Biochemist: How does a nanobody hold a surface where charged side chains, which favor water, lie among nonpolar patches and exposed backbone? The target is a YlxR family protein from a Deltaproteobacteria bacterium.

Target sequence: MSKSLQLRTCLGCGQRAPQPELVRLAAMPDGAIAADWRHRQPGRGGYLHQERSCWERFAARKGPVRSLQRSMSRAERQLLVARLRADSEL

Starting nanobody: QVQLQESGGGLVQAGGSLRLSCVASGRSVQIVRVVWFRQAPGKERKFVAAIADGEPYYAESVKGRFTISRDNAKNTVHLQMNSLKPEDTAVYYCHSDSASENRLYWGKGTQVTVSS

The predicted pose of the binder on its target:
């Protein structure tokens, strides 16, 4: 039982936060990195605050994402963030 | 499609209380995880509270004042807000995922205004 919530580090701002504050990023069956809202994808996940500033910080970078054990180009990060924004905004 | 609707917002004096509701409608989809966010004018959306697997969690700024609870019979989540302060003024949004889909759902928001 996880009565105390697990803390994860946000890939955008670097701050630790409980998981419910964060969106989990994981490799989907097709290999793409996407939001894993149900926490069903196996393996290590990346995490971001559900805040536009954290998404923009993440998308401005490129290279390794240690928690996902792979690199993500700036283009890949920008596409991921665009999808997060579309899912989160009217 | 699943639609979320927030309700219960309004104008209240500092120290007062409001009770927000987040109701899912549309397909027969059980709400699994519900998170409340709020957005003050000119500011970023900020986490307020969540209920996941029956466990509540709160942002530090609302702990002890706000209570999140779930009514599975009505597919509704409530946010009881007590001891309200002017800094709680914001549009409050709920979001959730469905049990059957890897999708995020948001409501349209409900305005909460706390006057001093």
């Amino acid at each position: 039982m996880s009565k105390s919530l697990q803390l994860r580090t946000c890939l955008g701002c670097g701050q630790r936060a409980p998981q419910p504050e964060l969106v989990r990023l994981a490799a989907m069956p097709d290999g793409a990195i996407a939001a894993d809202w149900r926490h069903r994808q196996p393996g290590r996940g990346g995490y971001l605050h559900q805040e536009r500033s954290c998404w923009e910080r993440f998308a401005a970078r490129k290279g390794p994402v240690r928690s996902l054990q792979r690199s993500m180009s700036r283009a890949e990060r920008q596409l991921l963030v665009a999808r997060l924004r579309a899912d989160s905004e009217l | 499609q699943v639609q979320l609707q927030e309700s219960g917002g309004g104008l209240v004096q500092a120290g007062g209380s409001l009770r927000l509701s987040c109701v899912a409608s549309g397909r027969s989809v059980q709400i699994v995880r519900v998170v409340w966010f709020r957005q003050a004018p000119g500011k970023e959306r900020k986490f307020v509270a969540a209920i996941a697997d029956g466990e509540p969690y709160y942002a530090e700024s609302v702990k002890g004042r706000f209570t999140i609870s779930r009514d599975n019979a009505k597919n509704t989540v409530h946010l009881q807000m007590n001891s309200l302060k002017p800094e709680d003024t914001a549009v409050y949004y709920c979001h959730s995922d469905s049990a059957s889909e890897n999708r995020l759902y948001w409501g349209k928001g409900t305005q909460v205004t706390v006057s001093s």

Structural biologist: All structures and outcomes here are computed, and none has been confirmed by experiment. Numbering is sequential along each chain, with no antibody scheme.

At the start, the binder's framework rests F37 on target Q50, F47 on target E21 and W106 on target S88. Binder K46 forms a salt bridge with target E51, and binder E44 hydrogen-bonds to target R52 and S53. In CDR2, Y57 lies against target L5, P18 and E21. In CDR3, S98 and N102 form hydrogen bonds within the target loop around W37, while L104 leans on that tryptophan. This is our first baseline.

Biochemist: After L to P at position 104 in CDR3, how well does this binder bind?

Structural biologist: Probably far better, and this design becomes the baseline. Proline keeps leucine's contact with target W37 and also reaches target D87. Binder H95 now packs against W37 too, and binder K46 against target E51. The compact ring may fit this spot while limiting the loop's flexibility.

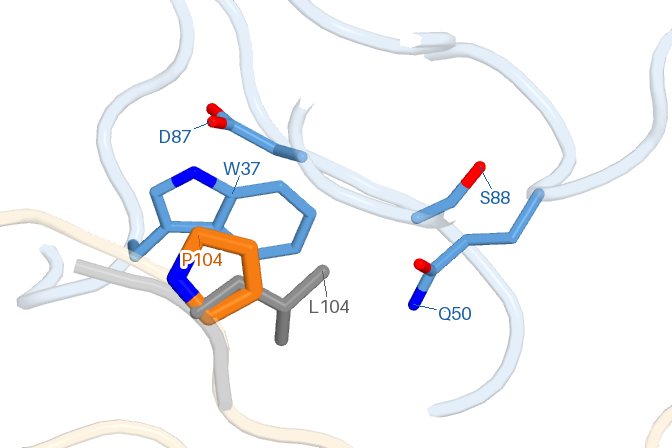
L to P at position 104, with the old side chain gray, the new one orange, and target W37, Q50, D87 and S88 blue. These views use one predicted model apiece and draw its polar contacts as dashes; the text follows the consensus of the predictions, so the two can differ.

Biochemist: Suppose N to P at position 102 is present. Is this a poorer binder?

Structural biologist: Yes, a far poorer one in the prediction, so the baseline stays. Binder N102 hydrogen-bonds to the backbone of target A35, W37 and R38. With proline, no reliable binding arrangement emerges. Proline has neither a side-chain amide nor a backbone NH, so it plausibly cannot maintain those bonds.

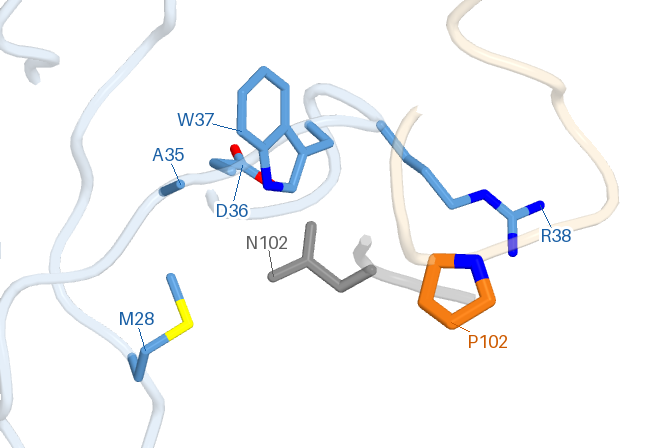
N to P at position 102, beside target M28 and A35 through R38.

Biochemist: Do I to F at position 31, A to D at position 52 and A to P at position 99 together loosen the hold?

Structural biologist: No, the predicted hold becomes firmer, and all three enter the baseline. Positions 31 in CDR1 and 52 in CDR2 make no lasting contact before or after. In CDR3, A99 only grazes target R38 and R40, whereas P99 hydrogen-bonds to R38 through its backbone. Proline may orient that backbone favorably, though no replacement here can take sole credit.

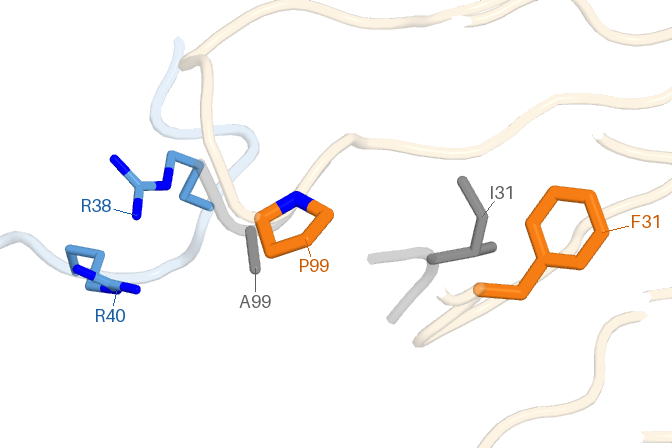
A to P at position 99 and I to F at position 31, with target R38 and R40.

Biochemist: Could S to M at position 98 weaken the interaction?

Structural biologist: Yes, it likely weakens it, so serine stays. In this baseline, either residue at this CDR3 position merely brushes target R38. The contacts do not explain the loss.

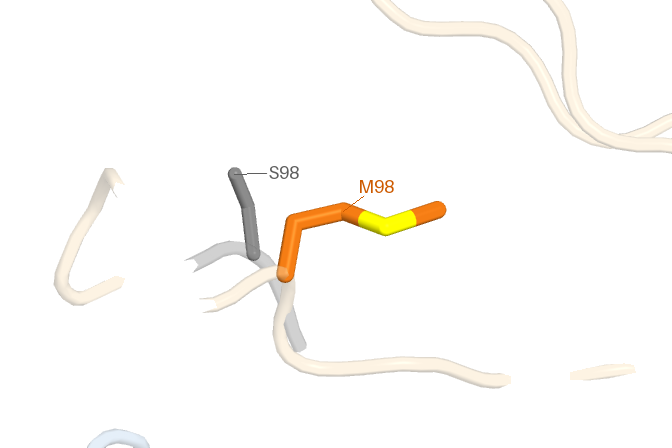
S to M at position 98, with no target residue near enough to draw.

Biochemist: Is E to G at position 55 with N to A at position 102 enhancing, neutral or detrimental?

Structural biologist: Strongly detrimental to predicted affinity, and neither is kept. Position 55 in CDR2 has no stable contact either way. A102 gives up the hydrogen bonds to the target backbone and scarcely meets W37, while binder Y57 trades target P18 and E21 for P20. Losing the amide is a reasonable explanation, although glycine could also loosen CDR2.

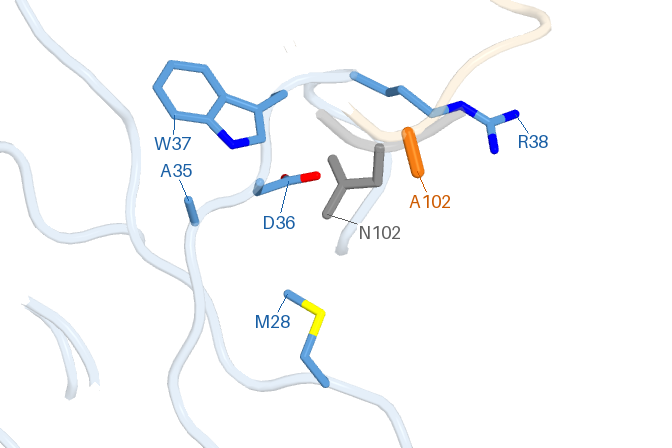
N to A at position 102, with target M28 and A35 through R38.

Biochemist: What happens to binding with D to Y at position 52, G to R at position 54 and R to W at position 103?

Structural biologist: It likely drops sharply, leaving the baseline in place. Neither CDR2 position engages the target before or after. In CDR3, R103 skims target W37, whereas W103 packs against target D87. Binder Y57 again leaves target P18 and E21 for P20. The cause is unclear, but a new aromatic contact does not guarantee a gain.

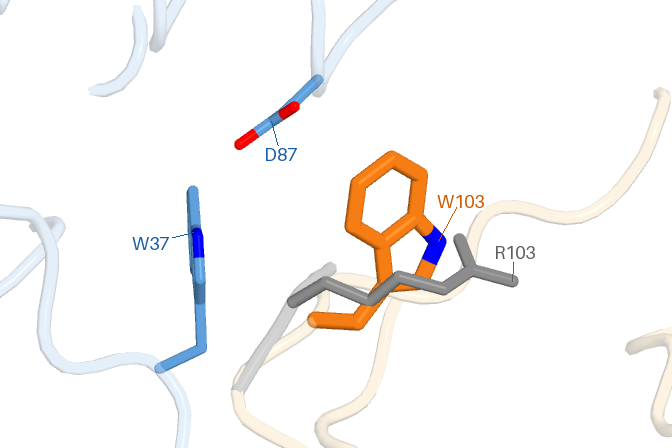
R to W at position 103, with target W37 and D87.

Biochemist: After S to D at position 98, S to M at position 100 and N to G at position 102, how well does it bind?

Structural biologist: Probably far less well, and the design is set aside. The two binder serines only graze target R38, but N102 bonds to the target backbone and packs against W37 and R38. The variant cannot be placed with confidence. That again suggests a need for asparagine, without isolating it.

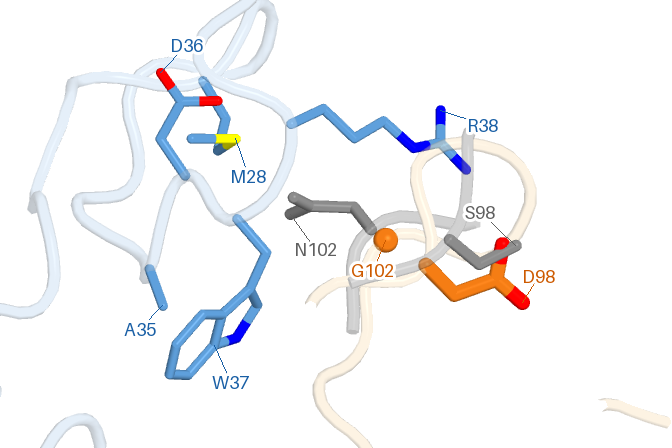
N to G at position 102 and S to D at position 98, with target M28 and A35 through R38.

Biochemist: Suppose V to F at position 29 is present. Does the binder become poorer?

Structural biologist: No, it is predicted to be about as good, and the baseline keeps valine. Neither side chain at this CDR1 position holds a target contact, so the larger ring presumably has nothing to add.

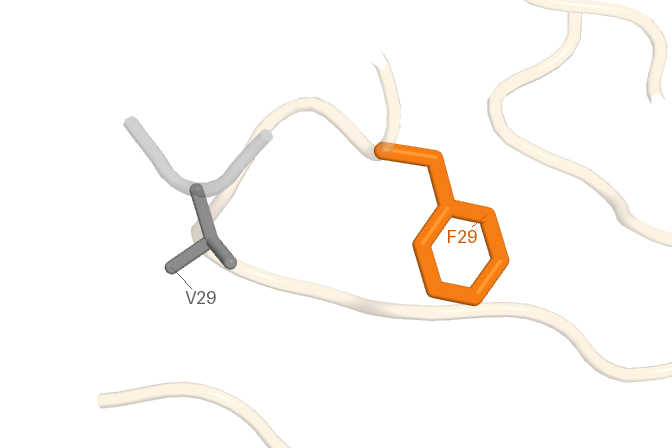
V to F at position 29, with the old binder laid onto the new pose and no target residue close enough to draw.

Biochemist: Do D to P at position 97 and S to Y at position 100 reduce the hold?

Structural biologist: No, the modelled hold becomes firmer, and both CDR3 replacements join the baseline. P97 packs against target W37 as aspartate does, and Y100, like serine, hardly reaches target R38. Binder D52 and Y57 gain contact with target P20 as binder F47 loses it, and Y57 lets go of target E21. A nonpolar ring may suit tryptophan better than a carboxylate does, but tyrosine's share is unknown.

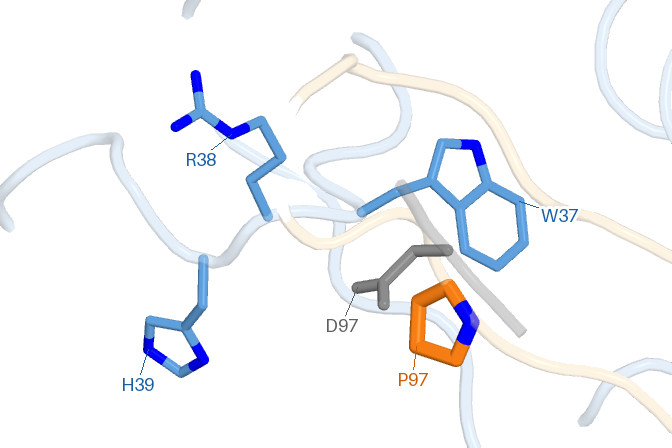
D to P at position 97, with target W37, R38 and H39.

Biochemist: Could D to L at position 52, S to E at position 98 and E to I at position 101 weaken the interaction?

Structural biologist: Yes, they likely weaken it greatly, so none is retained. In the baseline, binder D52 rests on target P20, while S98 and E101 lightly touch the target's W37 loop. The variant yields no dependable complex, so its contacts cannot show which replacement does the harm.

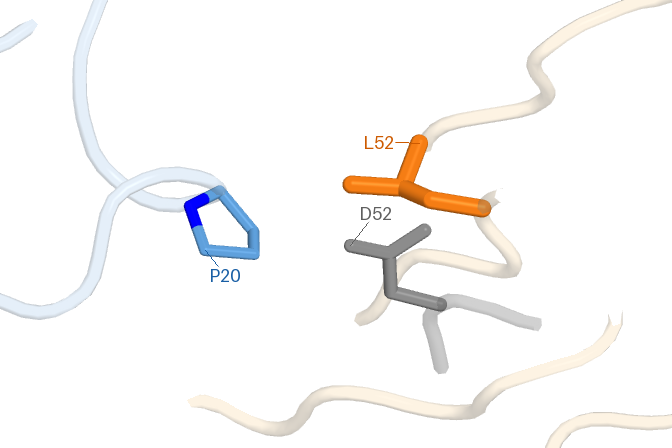
D to L at position 52, beside target P20.

Biochemist: How would you classify A to Q at position 50, Y to H at position 57 and N to D at position 102?

Structural biologist: Highly detrimental in the prediction, and the baseline stands. Binder A50 just reaches target P20, and binder Y57 covers target L5, P18 and P20 while bonding to the backbone of S4. Binder N102 bonds to the backbone of target A35 and W37. No convincing placement survives the replacements. Histidine offers less nonpolar surface and aspartate lacks asparagine's side-chain donor, so either could contribute.

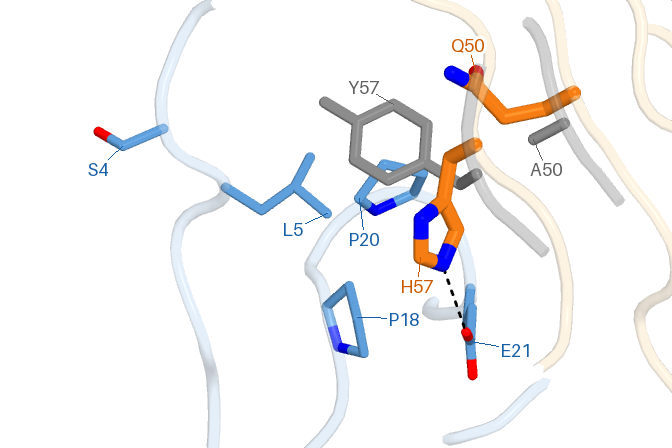
Y to H at position 57 and A to Q at position 50, with target S4, L5, P18, P20 and E21.

Biochemist: What happens to binding with Y to S at position 57, S to K at position 98 and E to D at position 101?

Structural biologist: It likely goes down, and the design is dropped. Tyrosine's packing gives way to faint contacts with target S2, K3, L5 and P20. Binder K98 still grazes target R38, while D101 loses that light touch. The binder also shifts, moving its R33 from target P20 to H39 and its F37 from target Q50 to E21. Serine may be too small to fill tyrosine's place.

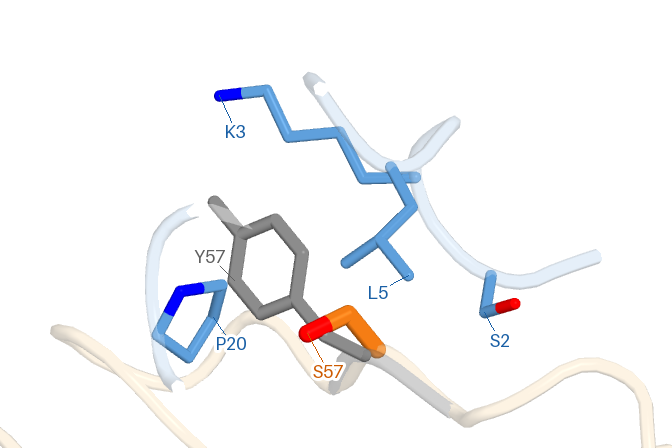
Y to S at position 57, with the old binder laid onto the new pose, beside target S2, K3, L5 and P20.

Biochemist: After D to G at position 53, how well does the nanobody bind?

Structural biologist: Probably about as well as before, and aspartate stays. This CDR2 position has no persistent contact in either form. Neighboring binder D52 comes off target P20, suggesting that this particular contact is dispensable.

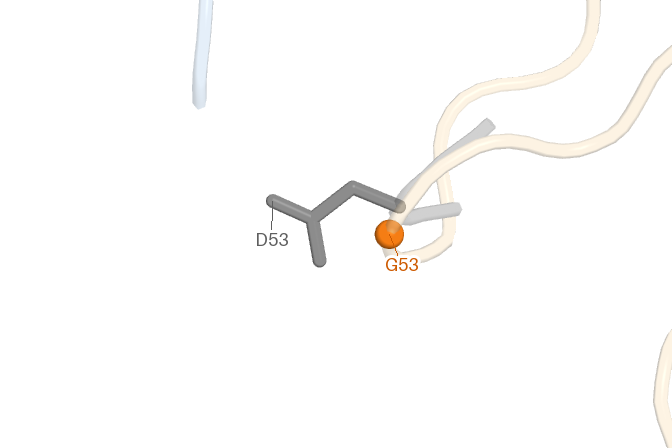
D to G at position 53, with no target residue within drawing range.

Biochemist: Suppose D to Q at position 52 accompanies Y to D at position 57. Is the binder poorer?

Structural biologist: Yes, it is expected to be much poorer, and neither carries forward. Both original residues lie against target P20, with Y57 also on target L5 and P18, but the variant has no trustworthy fit. A short, charged aspartate probably suits that nonpolar patch poorly, though glutamine may contribute.

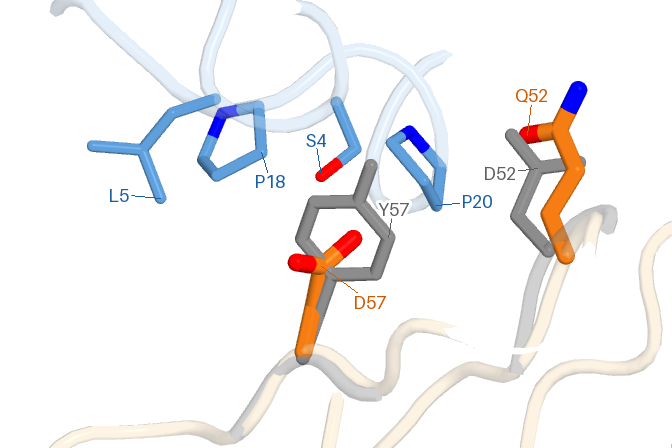
Y to D at position 57 and D to Q at position 52, laid onto the earlier design's pose, with target S4, L5, P18 and P20.

Biochemist: Do D to N at position 52 and Y to R at position 57 reduce the hold?

Structural biologist: Yes, the predicted hold is greatly reduced, and the baseline is unchanged. The same contacts are at stake, and again the binder's placement becomes uncertain. Arginine has length but no aromatic ring. Designs with either charge at position 57 fare badly, which fits a preference for a broad, neutral side chain, although position 52 changes too.

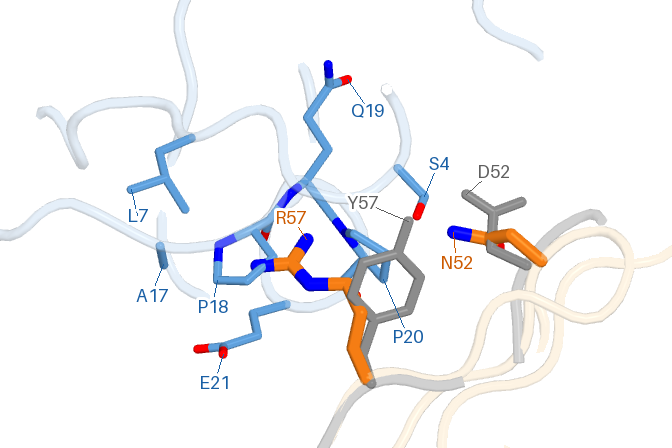
Y to R at position 57 and D to N at position 52, laid onto the earlier design's pose, with target residues including S4, P18, P20 and E21.

Biochemist: Could R to A at position 33 in CDR1 weaken the interaction?

Structural biologist: Yes, it likely weakens it severely, so arginine remains. R33 packs against target P20, whereas alanine makes no lasting contact. Binder D52 also leaves P20, and binder H95 loses its hydrogen bond to target Q50. Binder F47 regains P20 and binder Y57 regains target E21, without making up the loss. Arginine's long side chain may both cover the proline and help seat its neighbors.

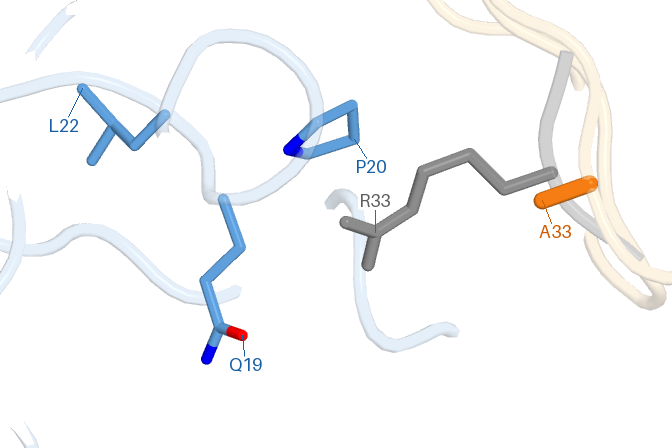
R to A at position 33, with target Q19, P20 and L22.

Biochemist: Is P to R at position 104 enhancing, neutral or detrimental?

Structural biologist: Strongly detrimental to computed affinity, so proline is kept. P104 sits against target W37 and D87, while the arginine design finds no credible binding mode. One might expect a salt bridge with D87, but leucine and arginine both trail proline, suggesting that compactness and backbone restraint matter more.

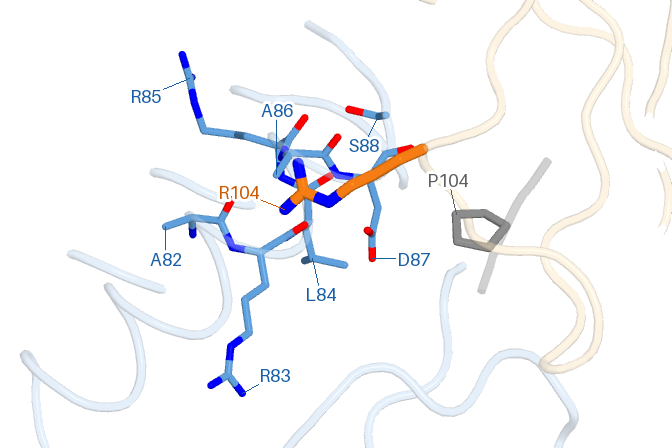
P to R at position 104, laid onto the earlier design's pose, with target A82 through S88.

Biochemist: Which design comes out best overall?

Structural biologist: The current baseline, which is predicted to bind far better than the start and has a confidently modelled interface. Its new residues are F31, D52, P97, P99, Y100 and P104.

Final sequence: QVQLQESGGGLVQAGGSLRLSCVASGRSVQFVRVVWFRQAPGKERKFVAAIDDGEPYYAESVKGRFTISRDNAKNTVHLQMNSLKPEDTAVYYCHSPSPYENRPYWGKGTQVTVSS

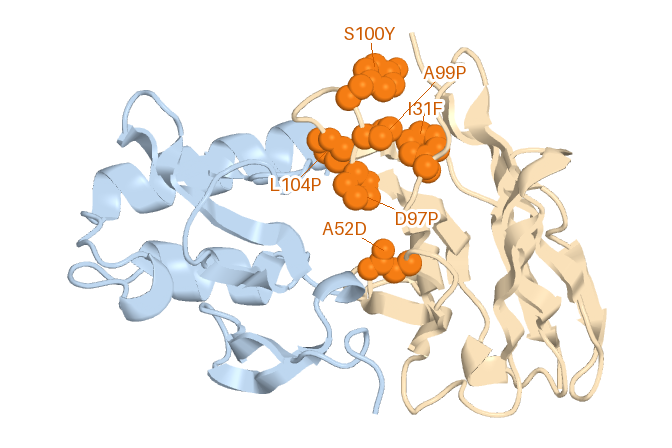
The whole final complex, with the target pale blue, the binder pale orange and side chains that differ from the start as orange spheres.

Biochemist: What does this target want from a binder?

Structural biologist: The predictions favor a proline-rich CDR3 at the target's W37 loop. Binder H95, P97 and P104 pack against the tryptophan, the backbone of P99 bonds to target R38, and N102 bonds to the target backbone. Single replacements support P104 and N102, whereas P97 and P99 arrive only with other changes.

Around target P20, they favor a long arginine at binder position 33 and an aromatic tyrosine at 57, although tyrosine is never replaced alone. Its hydrogen bond to target E21 appears optional. The framework supplies aromatic packing through F37, F47 and W106 and polar contacts through E44 and K46, none of them varied here.

The predictions argue against removing the binder's asparagine at 102, placing small or charged residues at 57, trimming 33 to alanine, or using methionine at 98 or arginine at 104.